# A nanobody against the helical face of profilin

The target was profilin, an actin-binding protein, from Noccaea caerulescens: MSGWDAYVKALTGNGQITGAAIYGQGKPPALWAASSASFIKADEVSALNTGLADSKAFDALSGTGFFINGVKFMKLNSELGHVIRGKQGEQAAVAAFSKKAIIIAVGKASPQEISNPVEKMAADLSAKGF

The starting binder was a nanobody (VHH) of 120 residues: QVQLQESGGGLVQAGGSLRLSCAASGSLSSDYAMGWYRQAPGKQRELVAHSPSPDLFVYADSVKGRFTISRDNAKNTVYLQMNSLKPEDTAVYYCNAVELRERGSARAYWGQGTQVTVSS

Folding the sequences together gives this model.
């Protein structure tokens, strides 16, 4: 078990987050850990990585939405370089940058309820140099 | 090199409590994920509790509400408080420390283990 598996389990262990993954930023992003092999597709992570890093791609997601395992989420209150938040029905999705990683989670809760633990983890990883 | 030393194991009656300690020596920083695994005879080693960072805690379903992991970063020590022990908790308990790495690989360090035996 990699050390990153424990971080993913910490996210999903609160009961509101139903799936999560951590990728290293890059072209392409590199998988560090995921709650399941089918949680998110590689091209979907790349779109989130680019959308968090580039202002034009970030703005374009407001029109196109973003995808997690083929499910489209409408982009909501988000911050370039920091966090993308979205909603699809009763599900919320969040992708947040740390210094070197992208943390992605989905759950049956409000976007803020999913975003809080994800952003806290991103800050913790950044403090560790990740 | 990091070395881990467990203590606090022993024989206890069902319903009793034990507190395991794991002291780390060497160059272990506060950035290591630390926790506890156990292995019963004839079974695979399984996660009991883990603290990937100071404010994050992971527990196996079988121990939730009974076991508590905590850390004392000043002493480079992690603890496992085990309450309401059952015979099913009988195992060798191993301390684990995991160094994180960017490529999804992590260096793991393991203690020698401490025996916990819960009698009915």
């Amino acid at each position: 078990m990699s050390g990153w598996d424990a971080y993913v389990k910490a996210l999903t262990g609160n009961g509101q987050i139903t799936g999560a993954a951590i990728y290293g930023q890059g072209k392409p992003p590199a998988l560090w850990a995921a709650s399941s092999a089918s949680f998110i597709k590689a091209d979907e992570v790349s779109a989130l990585n680019t959308g968090l890093a580039d202002s034009k791609a970030f703005d374009a997601l407001s029109g196109t939405g973003f995808f997690i395992n083929g499910v489209k989420f409408m982009k909501l209150n988000s911050e370039l370089g920091h966090v993308i938040r979205g909603k699809q029905g009763e599900q919320a999705a969040v992708a947040a940058f740390s210094k070197k990683a992208i943390i992605i989670a989905v759950g049956k809760a409000s976007p803020q309820e999913i975003s809080n633990p994800v952003e806290k983890m991103a800050a913790d990883l950044s403090a560790k140099g990740f | 090199q990091v070395q881990l030393q467990e203590s606090g194991g022993g024989l206890v009656q069902a319903g009793g409590s034990l507190r395991l300690s794991c002291a780390a020596s060497g160059s272990l920083s506060s950035d290591y994920a630390m926790g506890w695994y156990r292995q019963a005879p004839g079974k695979q080693r399984e996660l009991v509790a883990h603290s990937p960072s100071p404010d994050l805690f992971v527990y196996a379903d079988s121990v939730k509400g009974r076991f508590t992991i905590s850390r004392d970063n000043a002493k480079n020590t992690v603890y496992l408080q085990m309450n309401s022990l059952k015979p099913e908790d009988t195992a060798v308990y191993y301390c684990n420390a995991v160094e994180l790495r960017e490529r999804g690989s992590a260096r793991a360090y393991w203690g020698q283990g401490t025996q916990v035996t819960v009698s009915s």

The site lay mainly on two helices of the target. The N-terminal helix presented G3, W4, A6, Y7, K9 and A10, and the C-terminal helix presented P117, K120, M121, D124 and K128. W32, on a strand, and the loop residues K100 and F130 also took part. At the start, the binder's CDR2 spanned both helices, CDR3 lay against W4 and its neighbors, and CDR1 reached K128.

Every structure described here, like every gain, loss or lack of change in binding, was computed rather than measured. Residues are numbered sequentially along each chain, without an antibody numbering scheme. Each variant was made from the best design so far, the incumbent, and compared with it.

## CDR3 at the aromatic cluster, CDR2 at D124

The first variant combined two CDR3 substitutions, L to V at position 100 and R to I at position 101. Predicted binding was much weaker. The binder's L100 had packed against the target's G3, W4, Y7 and F130, while R101 had made a backbone hydrogen bond to W4. The variant had no reliable modelled pose. Valine may have been too short to reach across this aromatic cluster, although either substitution could have been responsible.

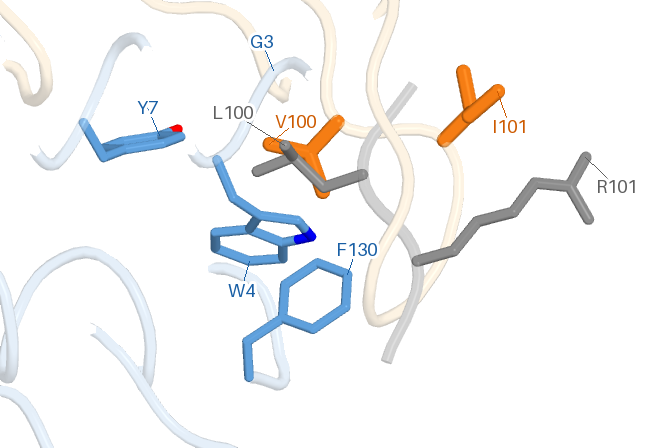
L to V at position 100 and R to I at position 101 near the target's G3, W4, Y7 and F130, with old side chains gray, new ones orange and target residues blue. Only one of the repeated predictions is pictured each time, with dashes for its possible hydrogen bonds; the text goes by what most predictions agree on, which may be fewer bonds.

Changing L to M at position 100 and E to L at position 102 gave a predicted loss, again without a dependable pose. The binder's E102 had rested on the target's W32 and F130 and formed a salt bridge with its K100. Leucine could not supply that charge, and methionine brought a more flexible chain to the cluster, so both were plausible causes.

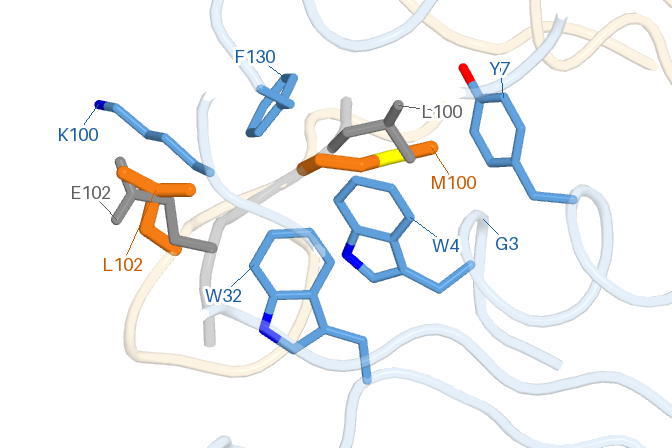
L to M at position 100 and E to L at position 102, with the target's W4, Y7, W32, K100 and F130.

In CDR2, S to H at position 53 was expected to hurt. The serine had hydrogen-bonded to the target's D124, and with histidine the binder could not be placed with confidence. The ring was perhaps too bulky for a position so close to the helix. The starting design remained the incumbent.

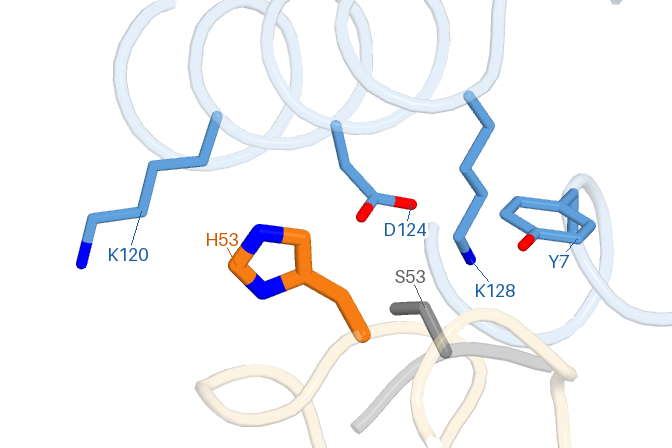
S to H at position 53 beside the target's Y7, K120, D124 and K128.

## The binder's loops along the two helices

With P to L at position 52 and D to N at position 55, predicted binding was stronger. The binder's P52 had packed on the target's A6 and Y7, with a backbone hydrogen bond to Y7. L52 lay against Y7 and A10 and bonded through the backbone to K128. At position 55, the salt bridge to the target's K120 gave way to a backbone hydrogen bond with the same residue.

CDR3 shifted too: the backbone bond to the target's W4 passed from R101 to G104, and E102 left the target's W32 and K100. Leucine may have suited the nonpolar helix surface better, but the two substitutions were not separated. Both were carried forward in the new incumbent.

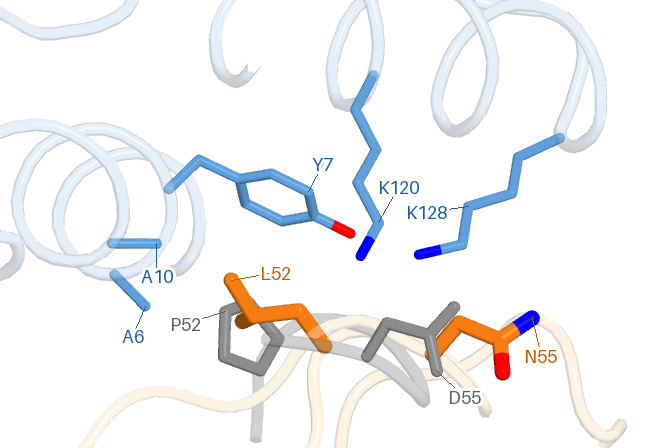
P to L at position 52 and D to N at position 55, with the target's A6, Y7, A10, K120 and K128.

The next variant, V to I at position 58, was expected to be a weaker binder. Valine and isoleucine both packed on the target's A10, so the contacts did not explain the difference.

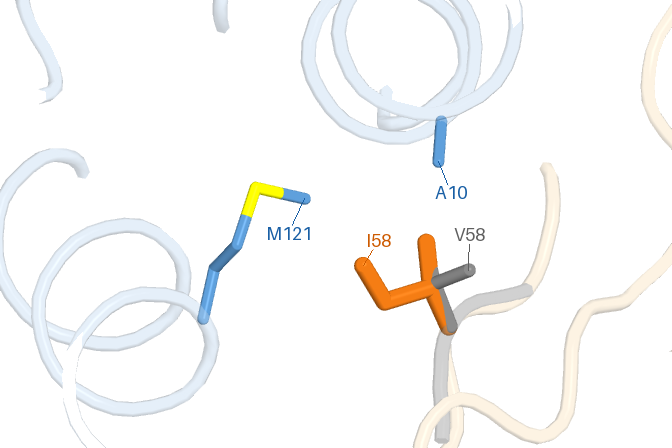
V to I at position 58 near the target's A10 and M121, with the old binder laid onto the new pose.

D to V at position 31, together with A to I at position 106, brought a large predicted loss. The binder's D31 had only grazed the target's K128, whereas A106 had sat against G3 and W4. No trustworthy pose emerged. Isoleucine may have crowded the start of the N-terminal helix, though the removal of a charge from CDR1 could also have mattered.

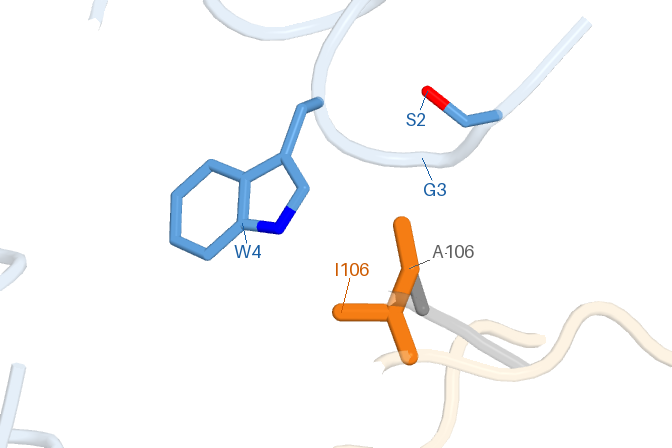
A to I at position 106 near the target's S2, G3 and W4, with the variant laid onto the earlier design's pose.

A variant pairing S to H at position 53 with V to L at position 58 was expected to be a much weaker binder. Its pose was uncertain, leaving no clear replacement for the serine's hydrogen bond to the target's D124 or the valine's packing on A10. Enlarging either residue had already been unfavorable on its own, which suggested limited room at both. The incumbent was unchanged.

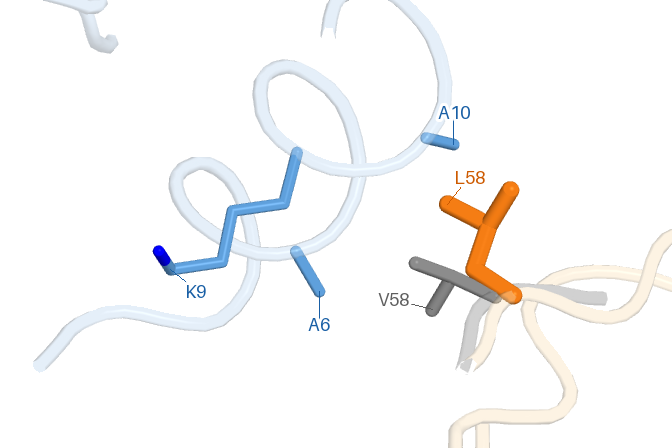
V to L at position 58 near the target's A6, K9 and A10, with the variant laid onto the earlier design's pose.

## The surface around the target's G3 and Y7

In CDR1, A to I at position 33 produced a predicted gain. Alanine had made no lasting contact, but isoleucine reached the target's G3 and Y7. Glycine leaves a stretch of helix backbone uncovered, and the longer nonpolar side chain probably filled the space between that stretch and the tyrosine ring.

Elsewhere in the binder, L56 gained packing on the target's A10, and L100 took over from V98 against G3. The backbone bond to W4 returned from G104 to R101. As the only substitution, I33 could be credited with the gain, and this variant became the incumbent.

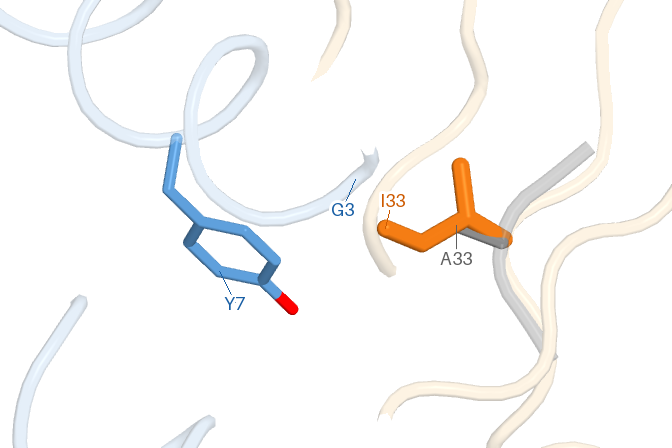
A to I at position 33 beside the target's G3 and Y7.

Predicted binding was weaker after H to V at position 50 and L to V at position 56. The binder's H50 had packed on the target's A6, and L56 on Y7 and A10. V50 had no steady partner, and V56 merely brushed K120. Both valines appeared too short to cover the helix, and a new contact between the binder's E102 and the target's F130 did not compensate.

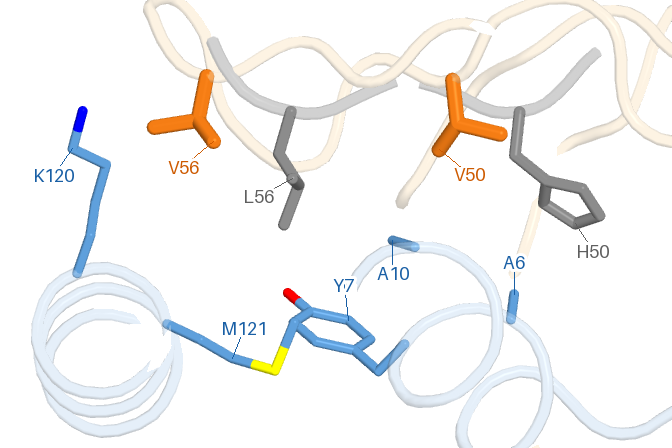
H to V at position 50 and L to V at position 56, with the target's A6, Y7, A10, K120 and M121.

V to K at position 98 was expected to hurt. Valine had lain at the fringe of the target's G3, and lysine made only glancing contact with M1 and G3. The binder's E102 gained contacts with the target's W32 and F130, but D31 lost K128 and S105 lost a backbone bond to W4. A charge with no acidic partner may have been costly here. The incumbent stood.

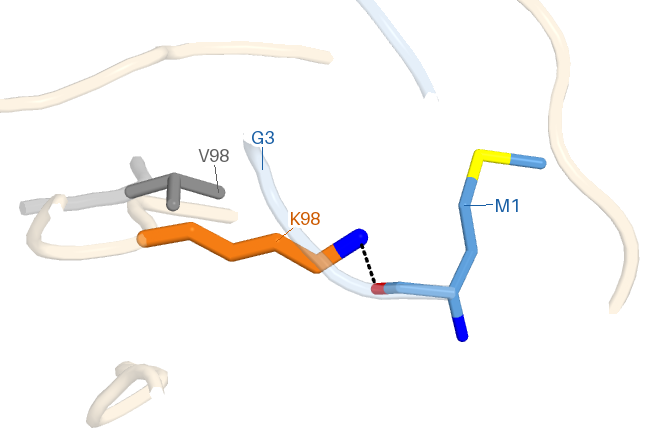
V to K at position 98 near the target's M1 and G3.

## The C-terminal helix and the seam beside it

S to R at position 53 with L to I at position 56 led to a large predicted loss, and no pose could be assigned with confidence. The binder's S53 had been lightly touching the target's D124 and K128, and L56 had covered Y7 and A10. Arginine might have paired with D124, but it also brought bulk and positive charge next to a lysine. Isoleucine, like valine, branches close to the backbone and may have fitted poorly at position 56.

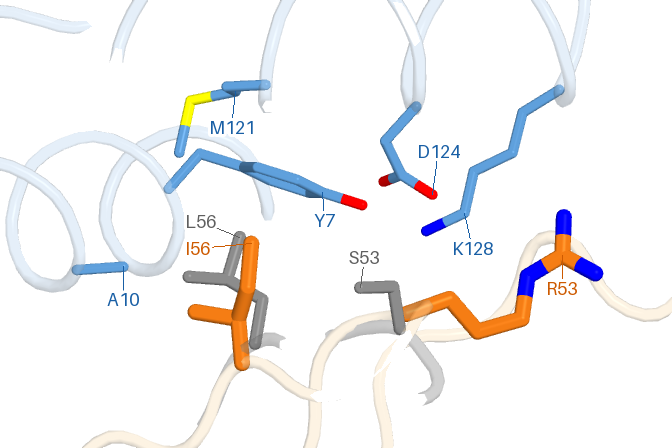
S to R at position 53 and L to I at position 56, with the target's Y7, A10, M121, D124 and K128.

D to S at position 31 and S to N at position 53 left predicted binding essentially unchanged. The binder's S31 packed on the target's K128 as aspartate had. N53 turned a faint contact into packing and a hydrogen bond with D124, and the binder's E102 reached F130. These additions brought no net benefit, perhaps because exposed polar groups bond about as well to water. Neither substitution was kept.

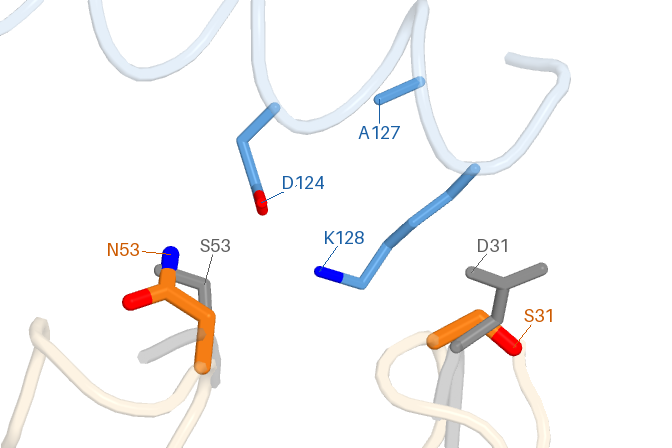
D to S at position 31 and S to N at position 53, with the target's D124, A127 and K128.

The variant with L to M at position 56 and G to A at position 104 was expected to be a stronger binder. Where leucine had touched the target's Y7 and A10, methionine spanned Y7 and M121, linking the two helices. The binder's G104 had only skimmed W4 and W32, while A104 packed on W32.

The binder's E102 also settled against the target's W32 and F130, and R103 replaced S105 in a backbone bond to W4, although D31 lost K128. Longer reach at position 56 and an added methyl group at 104 could each have helped. Both passed into the new incumbent.

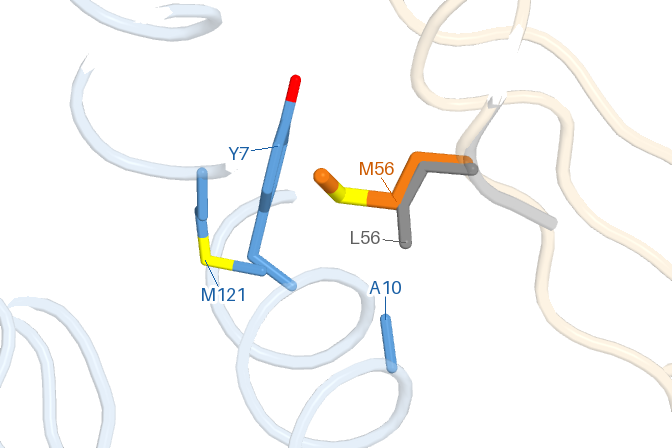
L to M at position 56 with the target's Y7, A10 and M121.

## The tip of CDR2 and the center of CDR3

Predicted binding was far weaker with P to V at position 54 and L to F at position 100. The binder's P54 had no stable contact, whereas L100 still lay among the target's G3, W4, Y7 and F130. The variant lacked a credible pose, which could have reflected an altered CDR2 turn or crowding in the cluster.

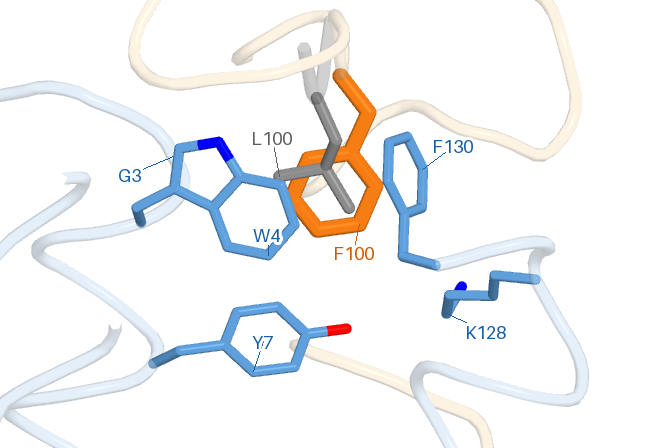
L to F at position 100 among the target's G3, W4, Y7, K128 and F130.

L to F at position 100, made alone, also gave a large predicted loss with no reliable pose. This substitution was therefore sufficient to account for the previous result. Although the target's W4, Y7 and F130 were aromatic, the space between them apparently suited the shape of leucine better than a rigid ring.

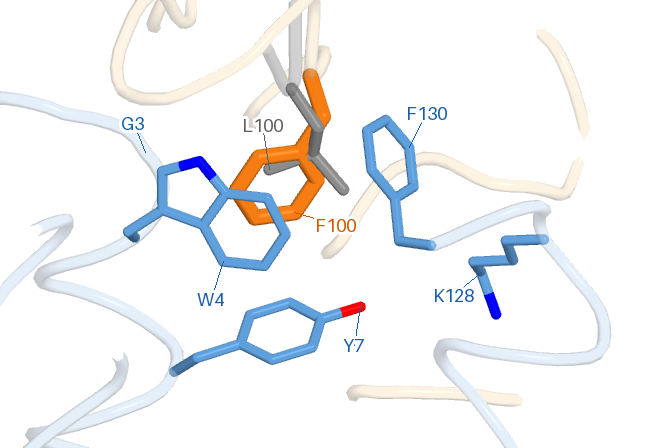
The single substitution L to F at position 100, with the target's G3, W4, Y7, K128 and F130.

P to V at position 54 combined with R to L at position 101 was expected to hurt. Neither residue at position 54 held a steady contact, and L101 kept the backbone bond to the target's W4. The differences lay elsewhere. The binder's L52 lost its backbone bond to the target's Y7, M56 lost its packing on Y7, and the framework residue Y37 left M1.

New contacts from the binder's D31, N55 and K64 to the target's K128, K120 and G13, respectively, did not offset this. Proline may have helped to shape CDR2, but its role was not isolated, and the incumbent was retained.

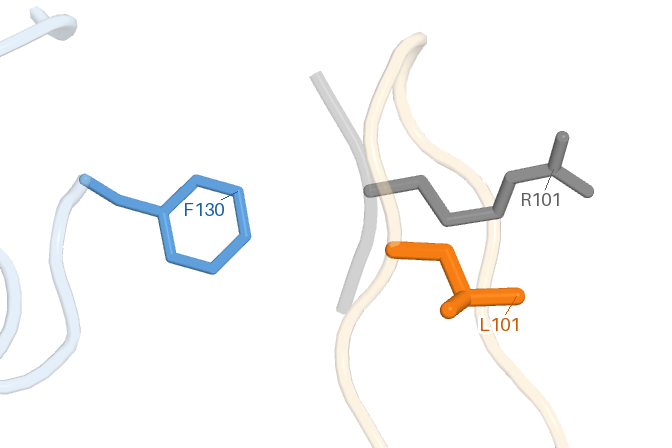
R to L at position 101 with the target's F130.

S to D at position 53 together with M to F at position 56 yielded a predicted gain. The binder's F56 gave up the target's Y7 but covered A10, P117, K120 and M121, a broad patch formed by both helices. Serine had been in marginal contact with D124, whereas D53 made a backbone hydrogen bond to K128.

The binder's P54 now packed on the target's D124, and N55 packed on K120 and hydrogen-bonded to D124. L52 lost its backbone bonds to Y7 and K128, and Y37 left M1. The ring plausibly seated CDR2 closer to the C-terminal helix, although aspartate may have contributed. Both substitutions were kept.

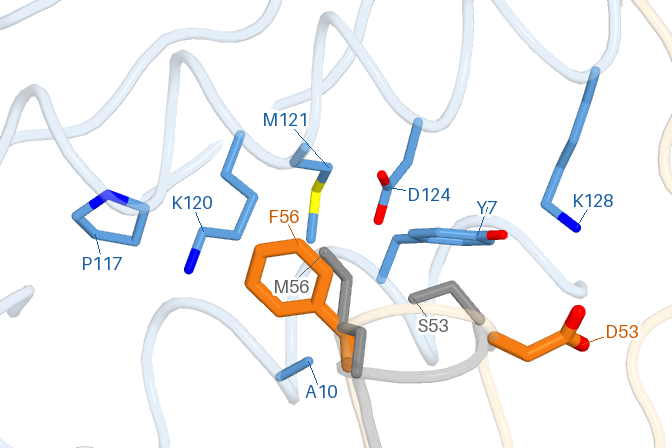
S to D at position 53 and M to F at position 56, with the target's Y7, A10, P117, K120, M121, D124 and K128.

## The whole interface

This last variant was the best overall, with a confidently modelled interface and much stronger predicted binding than the starting design. It carried I33, L52, D53, N55, F56 and A104.

Its sequence was: QVQLQESGGGLVQAGGSLRLSCAASGSLSSDYIMGWYRQAPGKQRELVAHSLDPNFFVYADSVKGRFTISRDNAKNTVYLQMNSLKPEDTAVYYCNAVELRERASARAYWGQGTQVTVSS

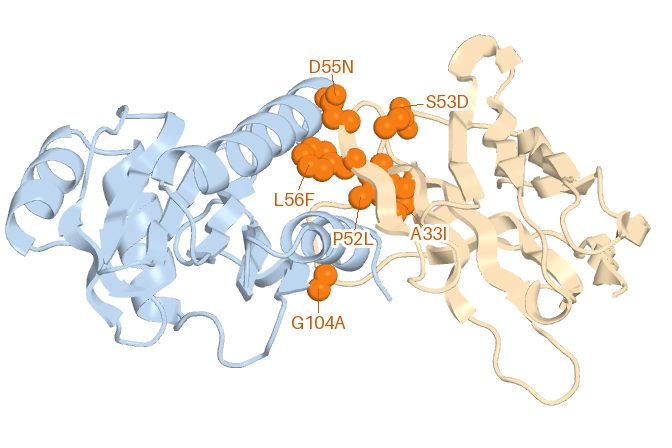
The whole final complex, with the target pale blue, the binder pale orange and the side chains that differ from the start as orange spheres.

The predictions favored nonpolar side chains matched in shape to each part of the site. Leucine at binder position 100 suited the target's W4, Y7 and F130, and isoleucine at 33 covered G3 and Y7. Leucine at 52 and valine at 58 lined the N-terminal helix. At position 56, methionine and then phenylalanine reached the target's M121, and alanine at 104 met W32, though each of these arrived with a second substitution.

Around this core, the predictions favored compact polar residues at binder positions 53 and 55, facing the target's K120, D124 and K128. The best design also kept backbone bonds from CDR3 to the target's W4 and a salt bridge from the binder's E102 to the target's K100.

The clearest choices to avoid, each computed to be unfavorable on its own, were phenylalanine at binder position 100, histidine at 53, isoleucine at 58 and lysine at 98. Evidence from paired substitutions also weighed against valine or methionine at 100, valine or isoleucine at 56, arginine at 53 and isoleucine at 106.